# Shaping an antibody against type III pantothenate kinase

The surface covered by the binder in this study was a mostly helical patch, with adjoining loops, on type III pantothenate kinase (CoaX) from *Pseudoalteromonas translucida*. All structures and binding outcomes described here came from computation, and none from experiment.

Target sequence: MKLLIDVGNTSLKAKLWQNEQVQACDLNNLPWHAITHVIYACVGRSELLNAILAQAAFNSISCFEAKVTKTLGGLTCAYEHFNNLGIDRWLALIASFTLYPNKACIVVDAGTATTIDVLNCDGQHLGGWILPGLDLMTRSLTQNTQRVFDDENTPFTNQLGINTPNGLKNGALVATIGAINQAKPYLNDKNTQIIFAGGYGSLLQQQFKESIFDPMLVIKGLNYWYELDENSNKL

Starting antibody Fv: VH: EVQLVQSGAEVKKPGSSVKVSCKASGGTFSSYAISWVRQAPGQGLEWMGVIIPIFGTANYAQKFQGRVTITADESTSTAYMELSSLRSEDTAVYYCARDWYDSSGYYLDYWGQGTLVTVSS VL: NFMLTQPHSVSESPGKTVTISCTRSSGSIASNYVQWYQQRPGSAPTTVIYEDNQRPSGVPDRFSGSIDSSSNSASLTISGLKTEDEADYYCQSYDSSNHYVVFGGGTKLTVL

Structure prediction before any mutation:
Amino acid sequence: MKLLIDVGNTSLKAKLWQNEQVQACDLNNLPWHAITHVIYACVGRSELLNAILAQAAFNSISCFEAKVTKTLGGLTCAYEHFNNLGIDRWLALIASFTLYPNKACIVVDAGTATTIDVLNCDGQHLGGWILPGLDLMTRSLTQNTQRVFDDENTPFTNQLGINTPNGLKNGALVATIGAINQAKPYLNDKNTQIIFAGGYGSLLQQQFKESIFDPMLVIKGLNYWYELDENSNKL
Amino acid sequence: EVQLVQSGAEVKKPGSSVKVSCKASGGTFSSYAISWVRQAPGQGLEWMGVIIPIFGTANYAQKFQGRVTITADESTSTAYMELSSLRSEDTAVYYCARDWYDSSGYYLDYWGQGTLVTVSS
Amino acid sequence: NFMLTQPHSVSESPGKTVTISCTRSSGSIASNYVQWYQQRPGSAPTTVIYEDNQRPSGVPDRFSGSIDSSSNSASLTISGLKTEDEADYYCQSYDSSNHYVVFGGGTKLTVL
Repeated sequence: MKLLIDVGNTSLKAKLWQNEQVQACDLNNLPWHAITHVIYACVGRSELLNAILAQAAFNSISCFEAKVTKTLGGLTCAYEHFNNLGIDRWLALIASFTLYPNKACIVVDAGTATTIDVLNCDGQHLGGWILPGLDLMTRSLTQNTQRVFDDENTPFTNQLGINTPNGLKNGALVATIGAINQAKPYLNDKNTQIIFAGGYGSLLQQQFKESIFDPMLVIKGLNYWYELDENSNKL
Repeated sequence: EVQLVQSGAEVKKPGSSVKVSCKASGGTFSSYAISWVRQAPGQGLEWMGVIIPIFGTANYAQKFQGRVTITADESTSTAYMELSSLRSEDTAVYYCARDWYDSSGYYLDYWGQGTLVTVSS
Repeated sequence: NFMLTQPHSVSESPGKTVTISCTRSSGSIASNYVQWYQQRPGSAPTTVIYEDNQRPSGVPDRFSGSIDSSSNSASLTISGLKTEDEADYYCQSYDSSNHYVVFGGGTKLTVL
């Protein structure tokens, strides 16, 4: 089985991969004797990742760090300076390309930031956008203005707001929906798949008919990256 | 800033044991990997073993297997190295050091000040 | 189990360049990253190169590391040699087959 690790700005996510499926794991009780590979992506320093990599080394387990490349297995990165693309965005594109072959995709990761990436049916990443995530949008106004306030119990909806918390929350959602809709004209394909990941991915998915929510999209991308990449990263 | 502070120098008799402490500060101790390295007078560095407190696993160099025990106390953020059946050849400075494994590489990035252990009759 | 072999000593004049070699006895030097440590008398070692050729913050750029696969060796190069560079230097790698850290024998650098 493989250990798949995604280290973000504020948290580390770890899952096992066995039988073509993502499985939960307990970091305090990892089955080190059954793990054959550690596949990871990291955007900074992580003491916990360091401990995992050290333990893997002591158990003779090979570790591989996912990196952005210009091309991978028929997928092409839009960025001229491809290393400037976030590794999480690249992994989401890899997973989308692998899971939905020959489909145009709009890939939306709704986390701390909301990222929108456009992938045509030929495997060409056309580019994308980075927006503040829904919580960051609301906090930027409550922290930087005196008259805008929030109510944690007020939901995000797509309706006009008739009080300040509704205006704030619904405005953030509508702006995000609008950005996603603006990605559609870059594709001339009626068979476009919209794919949502991240903490607000389920909420956004509910706003788009025939879209998919996959909370494990980036984690699946790690496994598919490894399967497509013949070169091993040093520890 | 990570700091590793070791216990003071010790004088021991052959056949006895010594336990050296290494108190860590400036990070999440349970997620450290702590190595022990010794240096006999006029000699090079010799790796003895490592502990990773979060996983409870200690690994030892083959030369020291059976004589060394490396432990950690998370409540005090302290690692310990105990070397038993001491001989005069065990006279050395004993260092603790943190192993760092990241996208930049694998190295001992912070070292304790060293603890002189003298074994004499 | 492999060994890392360094020259016992090297010497050179201030302002000159010195290179300290670190040769791996079996398996490829490129299999695992090589680190370099400086140790002044009476002090704990400090890292001057990690991951073959990377410098920690605060280490002058006159310290550089390299790998030569054809000689199966790593090298530490110190240019613009200063008297404060006089120290013992150790290379280090990891033996993934036997799960332990391997140090070179150390090189005494004398600045004359």

HC and LC mark the antibody's heavy and light chains, each numbered sequentially. Every candidate was made from, and compared with, the best design so far. The starting antibody could not be placed reliably on the target.

## 1. HC Val50Arg + Trp100Tyr

HC Val50Arg + Trp100Tyr was predicted to be beneficial and was carried forward. It put a long, positively charged side chain in CDR-H2 and a smaller, more polar aromatic ring in CDR-H3. The binding orientation remained uncertain, so no contact explained the gain.

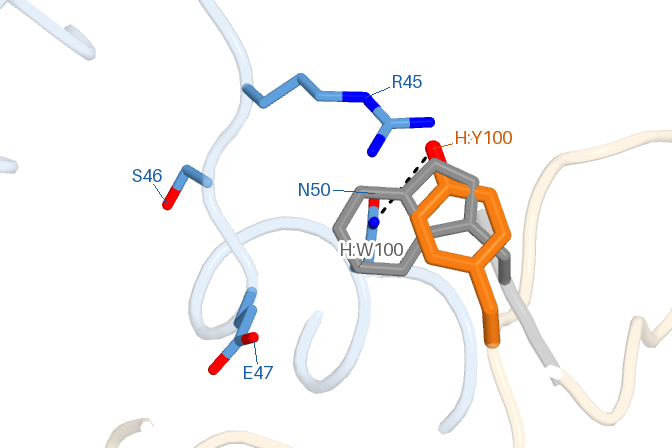
HC Trp100Tyr is shown with target Arg45, Ser46, Glu47 and Asn50, with the old side chain gray, the new one orange and target residues blue. Throughout, dashed lines are the polar contacts of just the one model drawn; a bond that most other predictions lack is treated as absent in the text.

## 2. HC Ser31Leu + Phe55Asn + LC His99Leu

HC Ser31Leu + Phe55Asn + LC His99Leu brought a predicted loss and was discarded. CDR-H1 and CDR-L3 became more hydrophobic, while CDR-H2 traded a ring for a small amide. Neither complex was dependable enough to show why this mattered.

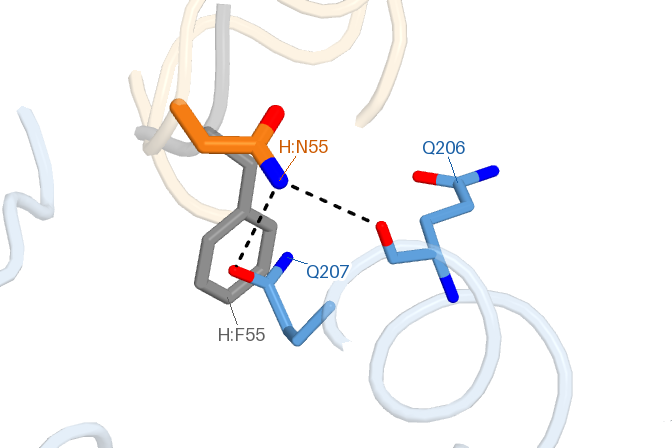
HC Phe55Asn is shown with target Gln206 and Gln207, the old binder overlaid on the new pose.

## 3. HC Arg50Ile

HC Arg50Ile was predicted to be deleterious, so arginine stayed. In this background a branched hydrocarbon served less well than the flexible, charged side chain, although no reliable structure revealed the cause.

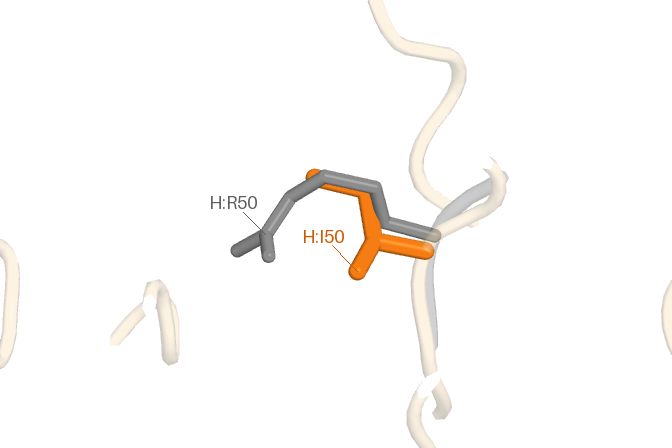
HC Arg50Ile is shown with the old binder overlaid on the new pose and no target residue near enough to draw.

## 4. HC Arg50Val + Asn59Tyr

A predicted loss followed HC Arg50Val + Asn59Tyr, and the pair was dropped. CDR-H2 regained its original valine and exchanged an amide for a bulky phenol. With the antibody's placement unresolved, the two effects could not be separated.

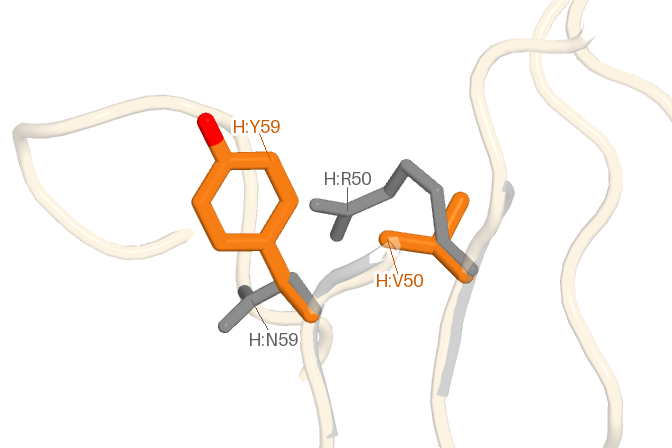
HC Asn59Tyr + Arg50Val is shown with the old binder overlaid on the new pose and no target residue in drawing range.

## 5. HC Thr28Leu + Tyr32Asn + Phe55Tyr

HC Thr28Leu + Tyr32Asn + Phe55Tyr was predicted to be damaging and was not kept. CDR-H1 gained a leucine and lost an aromatic ring, while the CDR-H2 ring acquired a hydroxyl. Contacts were again too uncertain to interpret.

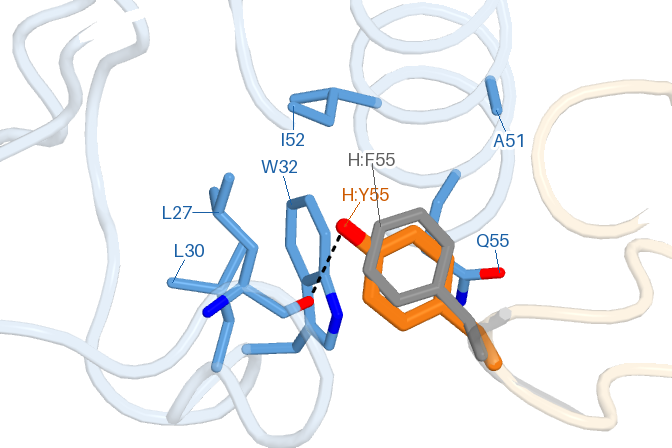
HC Phe55Tyr is shown with target Leu27, Leu30, Trp32, Ala51, Ile52 and Gln55.

## 6. HC Arg50Val + Tyr106Trp + Leu108Phe

HC Arg50Val + Tyr106Trp + Leu108Phe gave a predicted gain and became the best design so far. A well-defined complex emerged, in which HC Val50 in CDR-H2 and HC Trp106 in CDR-H3 both rested against target Phe58. HC Phe108 made no consistent target contact.

Nonpolar side chains suit an exposed phenyl ring because they shield it from water. This plausibly helped, but no single mutation could be credited.

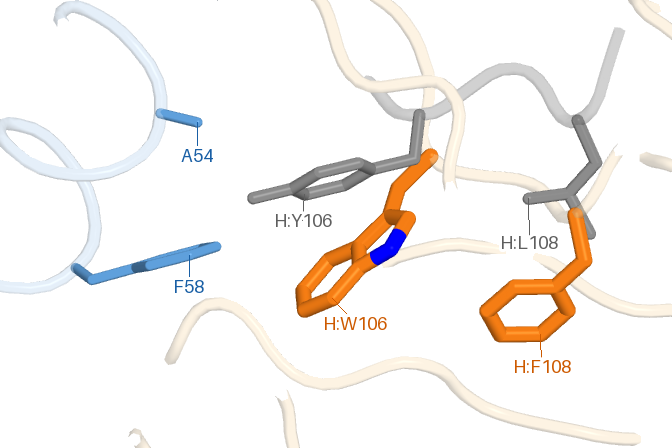
HC Tyr106Trp + Leu108Phe is shown with target Ala54 and Phe58.

## 7. HC Ser103Trp + Trp106Tyr

HC Ser103Trp + Trp106Tyr was predicted to be strongly deleterious and was rejected. Beforehand, HC Ser103 had no lasting target contact and HC Trp106 lay against target Phe58. Afterward, the orientation was no longer reliable. Added bulk at one CDR-H3 position, the smaller ring at the other, or both could have been responsible.

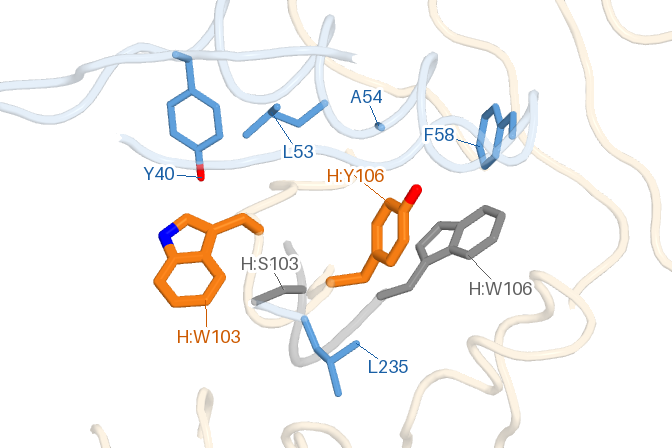
HC Ser103Trp + Trp106Tyr is shown with target Tyr40, Leu53, Ala54, Phe58 and Leu235.

## 8. HC Ile54Asp + Phe55Val + LC His99Thr

HC Ile54Asp + Phe55Val + LC His99Thr produced a large predicted loss, leaving candidate 6 in place. HC Ile54 had grazed target Leu27, Asn28 and Leu48, while HC Phe55 had nestled among target Trp32, Ala51, Ile52 and Gln55. LC His99 had contacted target Ala57 and Phe58, hydrogen bonding to the Ala57 backbone.

The mutant had no trustworthy placement. Introducing a charge and removing a ring beside this largely hydrophobic patch probably hurt, as might shortening the histidine.

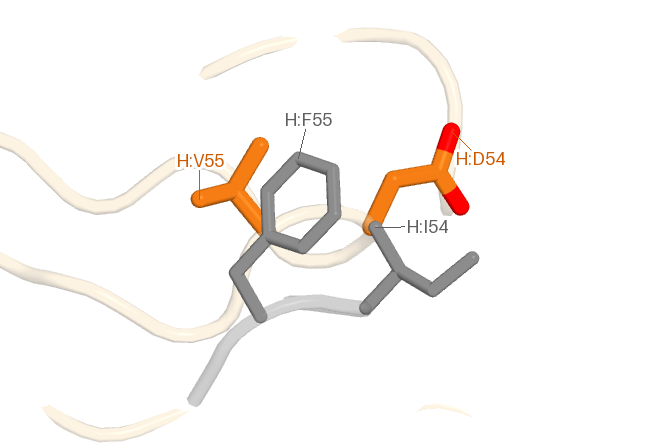
HC Phe55Val + Ile54Asp is shown with the old binder overlaid on the new pose and no target residue near enough to draw.

## 9. HC Val50Trp + Trp106Tyr + Phe108Leu

HC Val50Trp + Trp106Tyr + Phe108Leu was predicted to be severely damaging and was set aside. It replaced HC Val50 and Trp106, both partners of target Phe58, and the defined complex disappeared. Tryptophan may not have fitted the space occupied by valine, but the accompanying CDR-H3 reversions left this unproven.

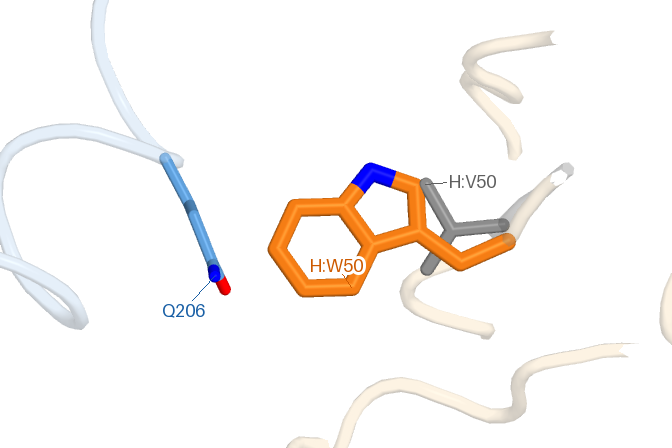
HC Val50Trp is shown with target Gln206, the old binder overlaid on the new pose.

## 10. HC Asp99Ser + Ser103Thr + Ser104Arg + Trp106Tyr

HC Asp99Ser + Ser103Thr + Ser104Arg + Trp106Tyr was predicted to be advantageous and was adopted. HC Tyr106 kept the contact with target Phe58, showing that tryptophan was not required.

The other mutated positions had no persistent target contact before or after. Elsewhere, the HC Ile54 backbone gained a hydrogen bond to target Asn28, and HC Tyr101 settled against target Leu53. These changes suggested an indirect effect on how the loops were seated.

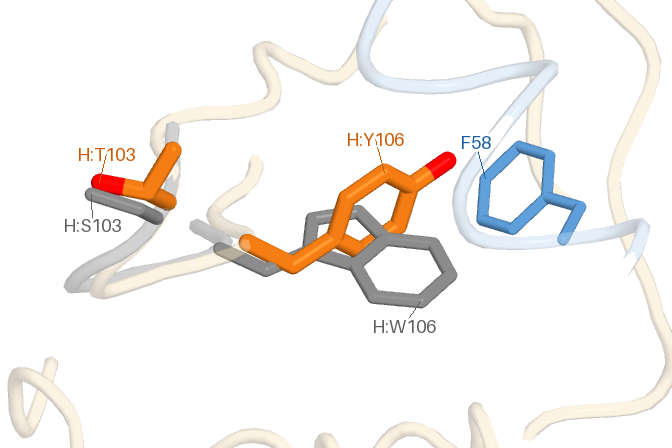
HC Trp106Tyr + Ser103Thr is shown with target Phe58.

## 11. HC Ser99Asp + Thr103Arg + Arg104Ser

A large predicted loss accompanied HC Ser99Asp + Thr103Arg + Arg104Ser, so candidate 10 was retained. None of the replaced residues had consistently touched the target, yet the binding orientation became uncertain. Direct contacts did not explain this, though rearranged charge and bulk may have reshaped CDR-H3.

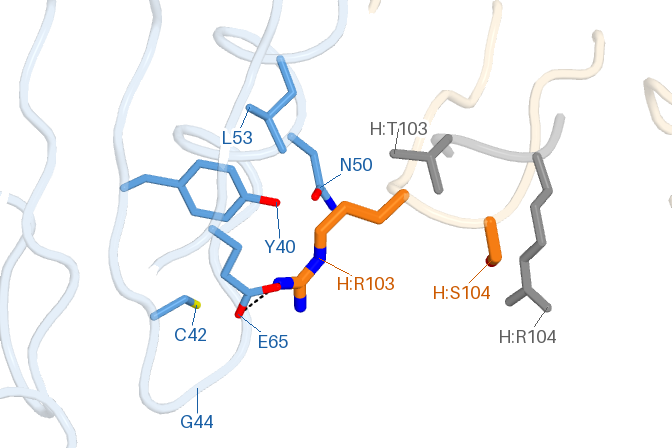
HC Thr103Arg + Arg104Ser is shown with target Tyr40, Cys42, Gly44, Asn50, Leu53 and Glu65.

## 12. HC Ser31Lys + Tyr101His + LC Tyr94Ile

HC Ser31Lys + Tyr101His + LC Tyr94Ile was predicted to be deleterious and went no further. Where HC Ser31 had only brushed target Glu47 and Ala51, lysine lay against Glu47 and Leu48. However, HC His101 retained only target Ala54 from a tyrosine footprint that had included Leu53 and Ala57, and LC Ile94 lost a faint contact with target Phe58.

Also lost were the packing of HC Tyr32 against target Glu47, that of HC Ile52 against target Ala51, and the HC Ile54 backbone bond to target Asn28. These losses apparently outweighed anything the lysine added.

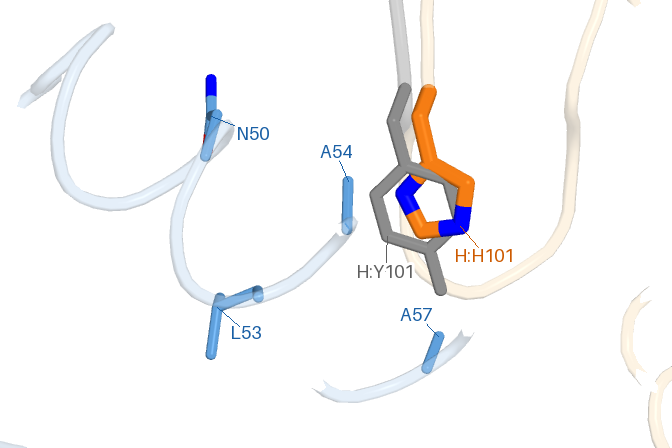
HC Tyr101His is shown with target Asn50, Leu53, Ala54 and Ala57.

## 13. HC Ser99Asp + Thr103Phe

HC Ser99Asp + Thr103Phe was predicted to be highly damaging and was discarded. Unlike threonine, HC Phe103 reached target Leu53, while HC position 99 still lacked a regular target partner. Meanwhile, target Asn28 lost its hydrogen bonds to HC Glu74 and the HC Ile54 backbone. The new hydrophobic contact may have come at the cost of the fit elsewhere.

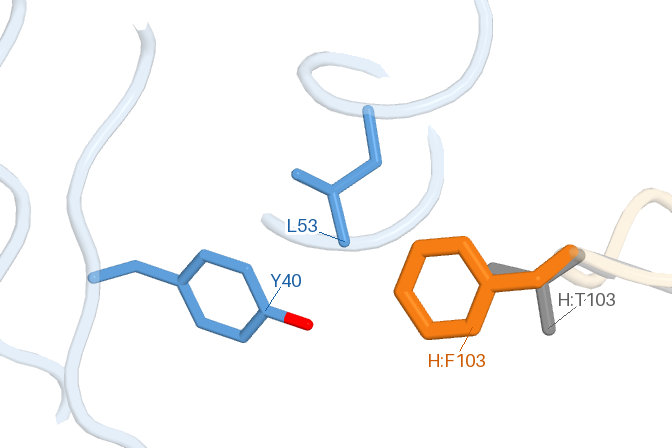
HC Thr103Phe is shown with target Tyr40 and Leu53.

## 14. HC Ser99Gly + Thr103Ser + Arg104Ser

HC Ser99Gly + Thr103Ser + Arg104Ser yielded a predicted gain and became the best design so far. Each side chain shrank, and none engaged the target steadily in either design. LC Tyr94, however, now packed against target Phe58. A less crowded CDR-H3 may have let the neighboring light chain approach more closely.

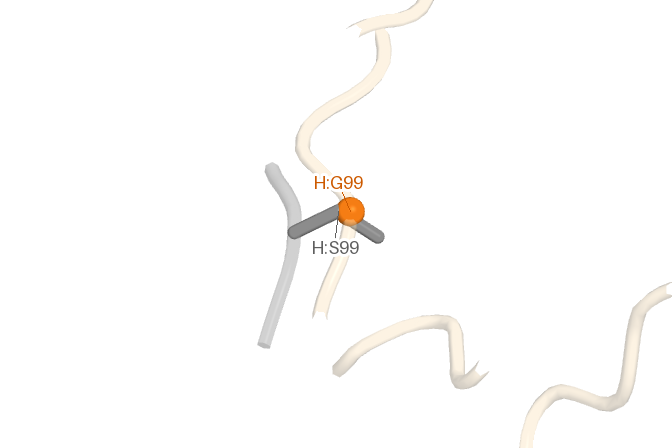
HC Ser99Gly is shown with no target residue in drawing range.

## 15. LC His99Val

LC His99Val was predicted to be slightly beneficial and was kept. The CDR-L3 histidine had touched target Ala57 and Ser60, hydrogen bonding to Ser60 and the Ala57 backbone. Valine instead leaned on target Phe58, which also gained contact with HC Ala33. Fuller enclosure of that ring seemingly just outweighed the lost hydrogen bonds.

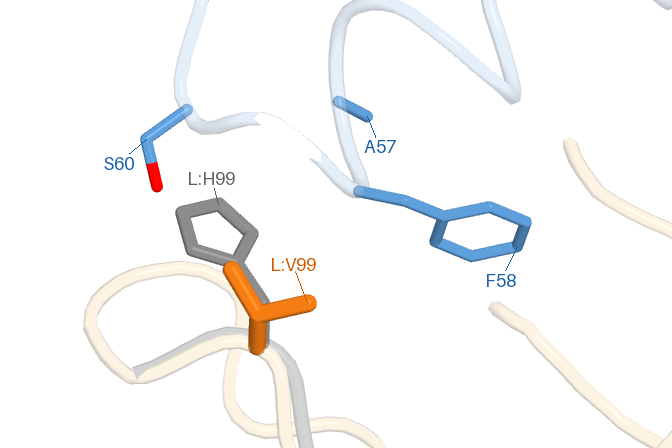
LC His99Val is shown with target Ala57, Phe58 and Ser60.

## 16. HC Gly99Asp + Tyr100Arg + LC Val99His

HC Gly99Asp + Tyr100Arg + LC Val99His led to a large predicted loss and was rejected. It removed the valine beside target Phe58 and put charges at CDR-H3 positions without stable target contacts. No reliable complex remained. Because histidine at LC position 99 had previously been only slightly inferior, the heavy-chain mutations were the likelier cause.

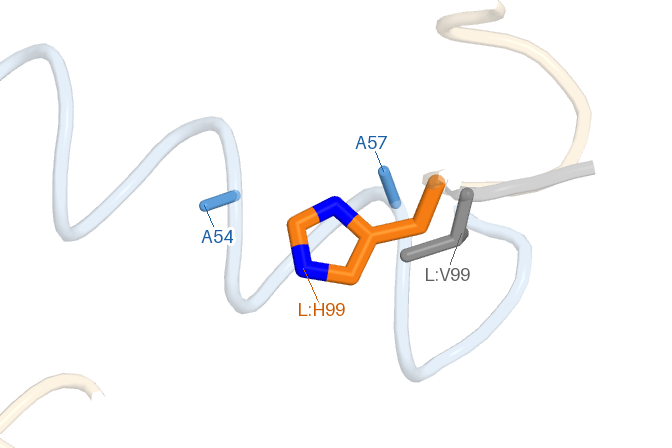
LC Val99His is shown with target Ala54 and Ala57, the old binder overlaid on the new pose.

## The resulting design

Candidate 15 was the best overall, with a confidently modelled interface and a large predicted gain over the start. Its net mutations were HC Asp99Gly + Trp100Tyr + Leu108Phe + LC His99Val.

Final sequence: VH: EVQLVQSGAEVKKPGSSVKVSCKASGGTFSSYAISWVRQAPGQGLEWMGVIIPIFGTANYAQKFQGRVTITADESTSTAYMELSSLRSEDTAVYYCARGYYDSSGYYFDYWGQGTLVTVSS VL: NFMLTQPHSVSESPGKTVTISCTRSSGSIASNYVQWYQQRPGSAPTTVIYEDNQRPSGVPDRFSGSIDSSSNSASLTISGLKTEDEADYYCQSYDSSNVYVVFGGGTKLTVL

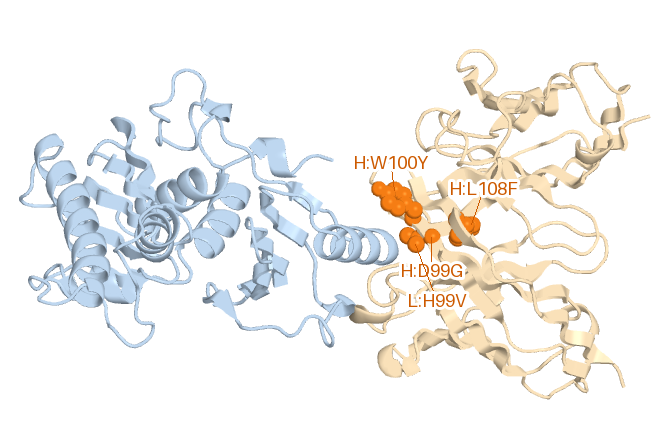
The whole final complex is shown with the target pale blue, the binder pale orange and side chains differing from the start as orange spheres.

## What this target wants from a binder

The predictions favored a largely nonpolar enclosure for target Phe58, combining small side chains at HC Ala33, HC Val50 and LC Val99 with aliphatic HC Ile52 and aromatic HC Tyr106. Aromatic rings also covered the neighboring surface: HC Phe55 met target Leu30, Trp32, Ala51, Ile52 and Gln55, while HC Tyr101 spanned target Leu53, Ala54 and Ala57.

Polar groups completed the modelled interface. HC Tyr32 hydrogen bonded to target Glu47, and HC Asn59 to target Gln55, Asn59 and the Phe58 backbone. The backbones of HC Ile54 and Tyr101 bonded to target Asn28 and Asn50, respectively.

Small, uncharged residues were favored at HC positions 99, 103 and 104, probably for their effect on loop shape. The predictions argued against returning aspartate to HC position 99, placing tryptophan at HC position 50, adding a large side chain at HC position 103, or shrinking HC Phe55 and Tyr101. Each of these cautions came from combined mutations, so the individual costs remained uncertain.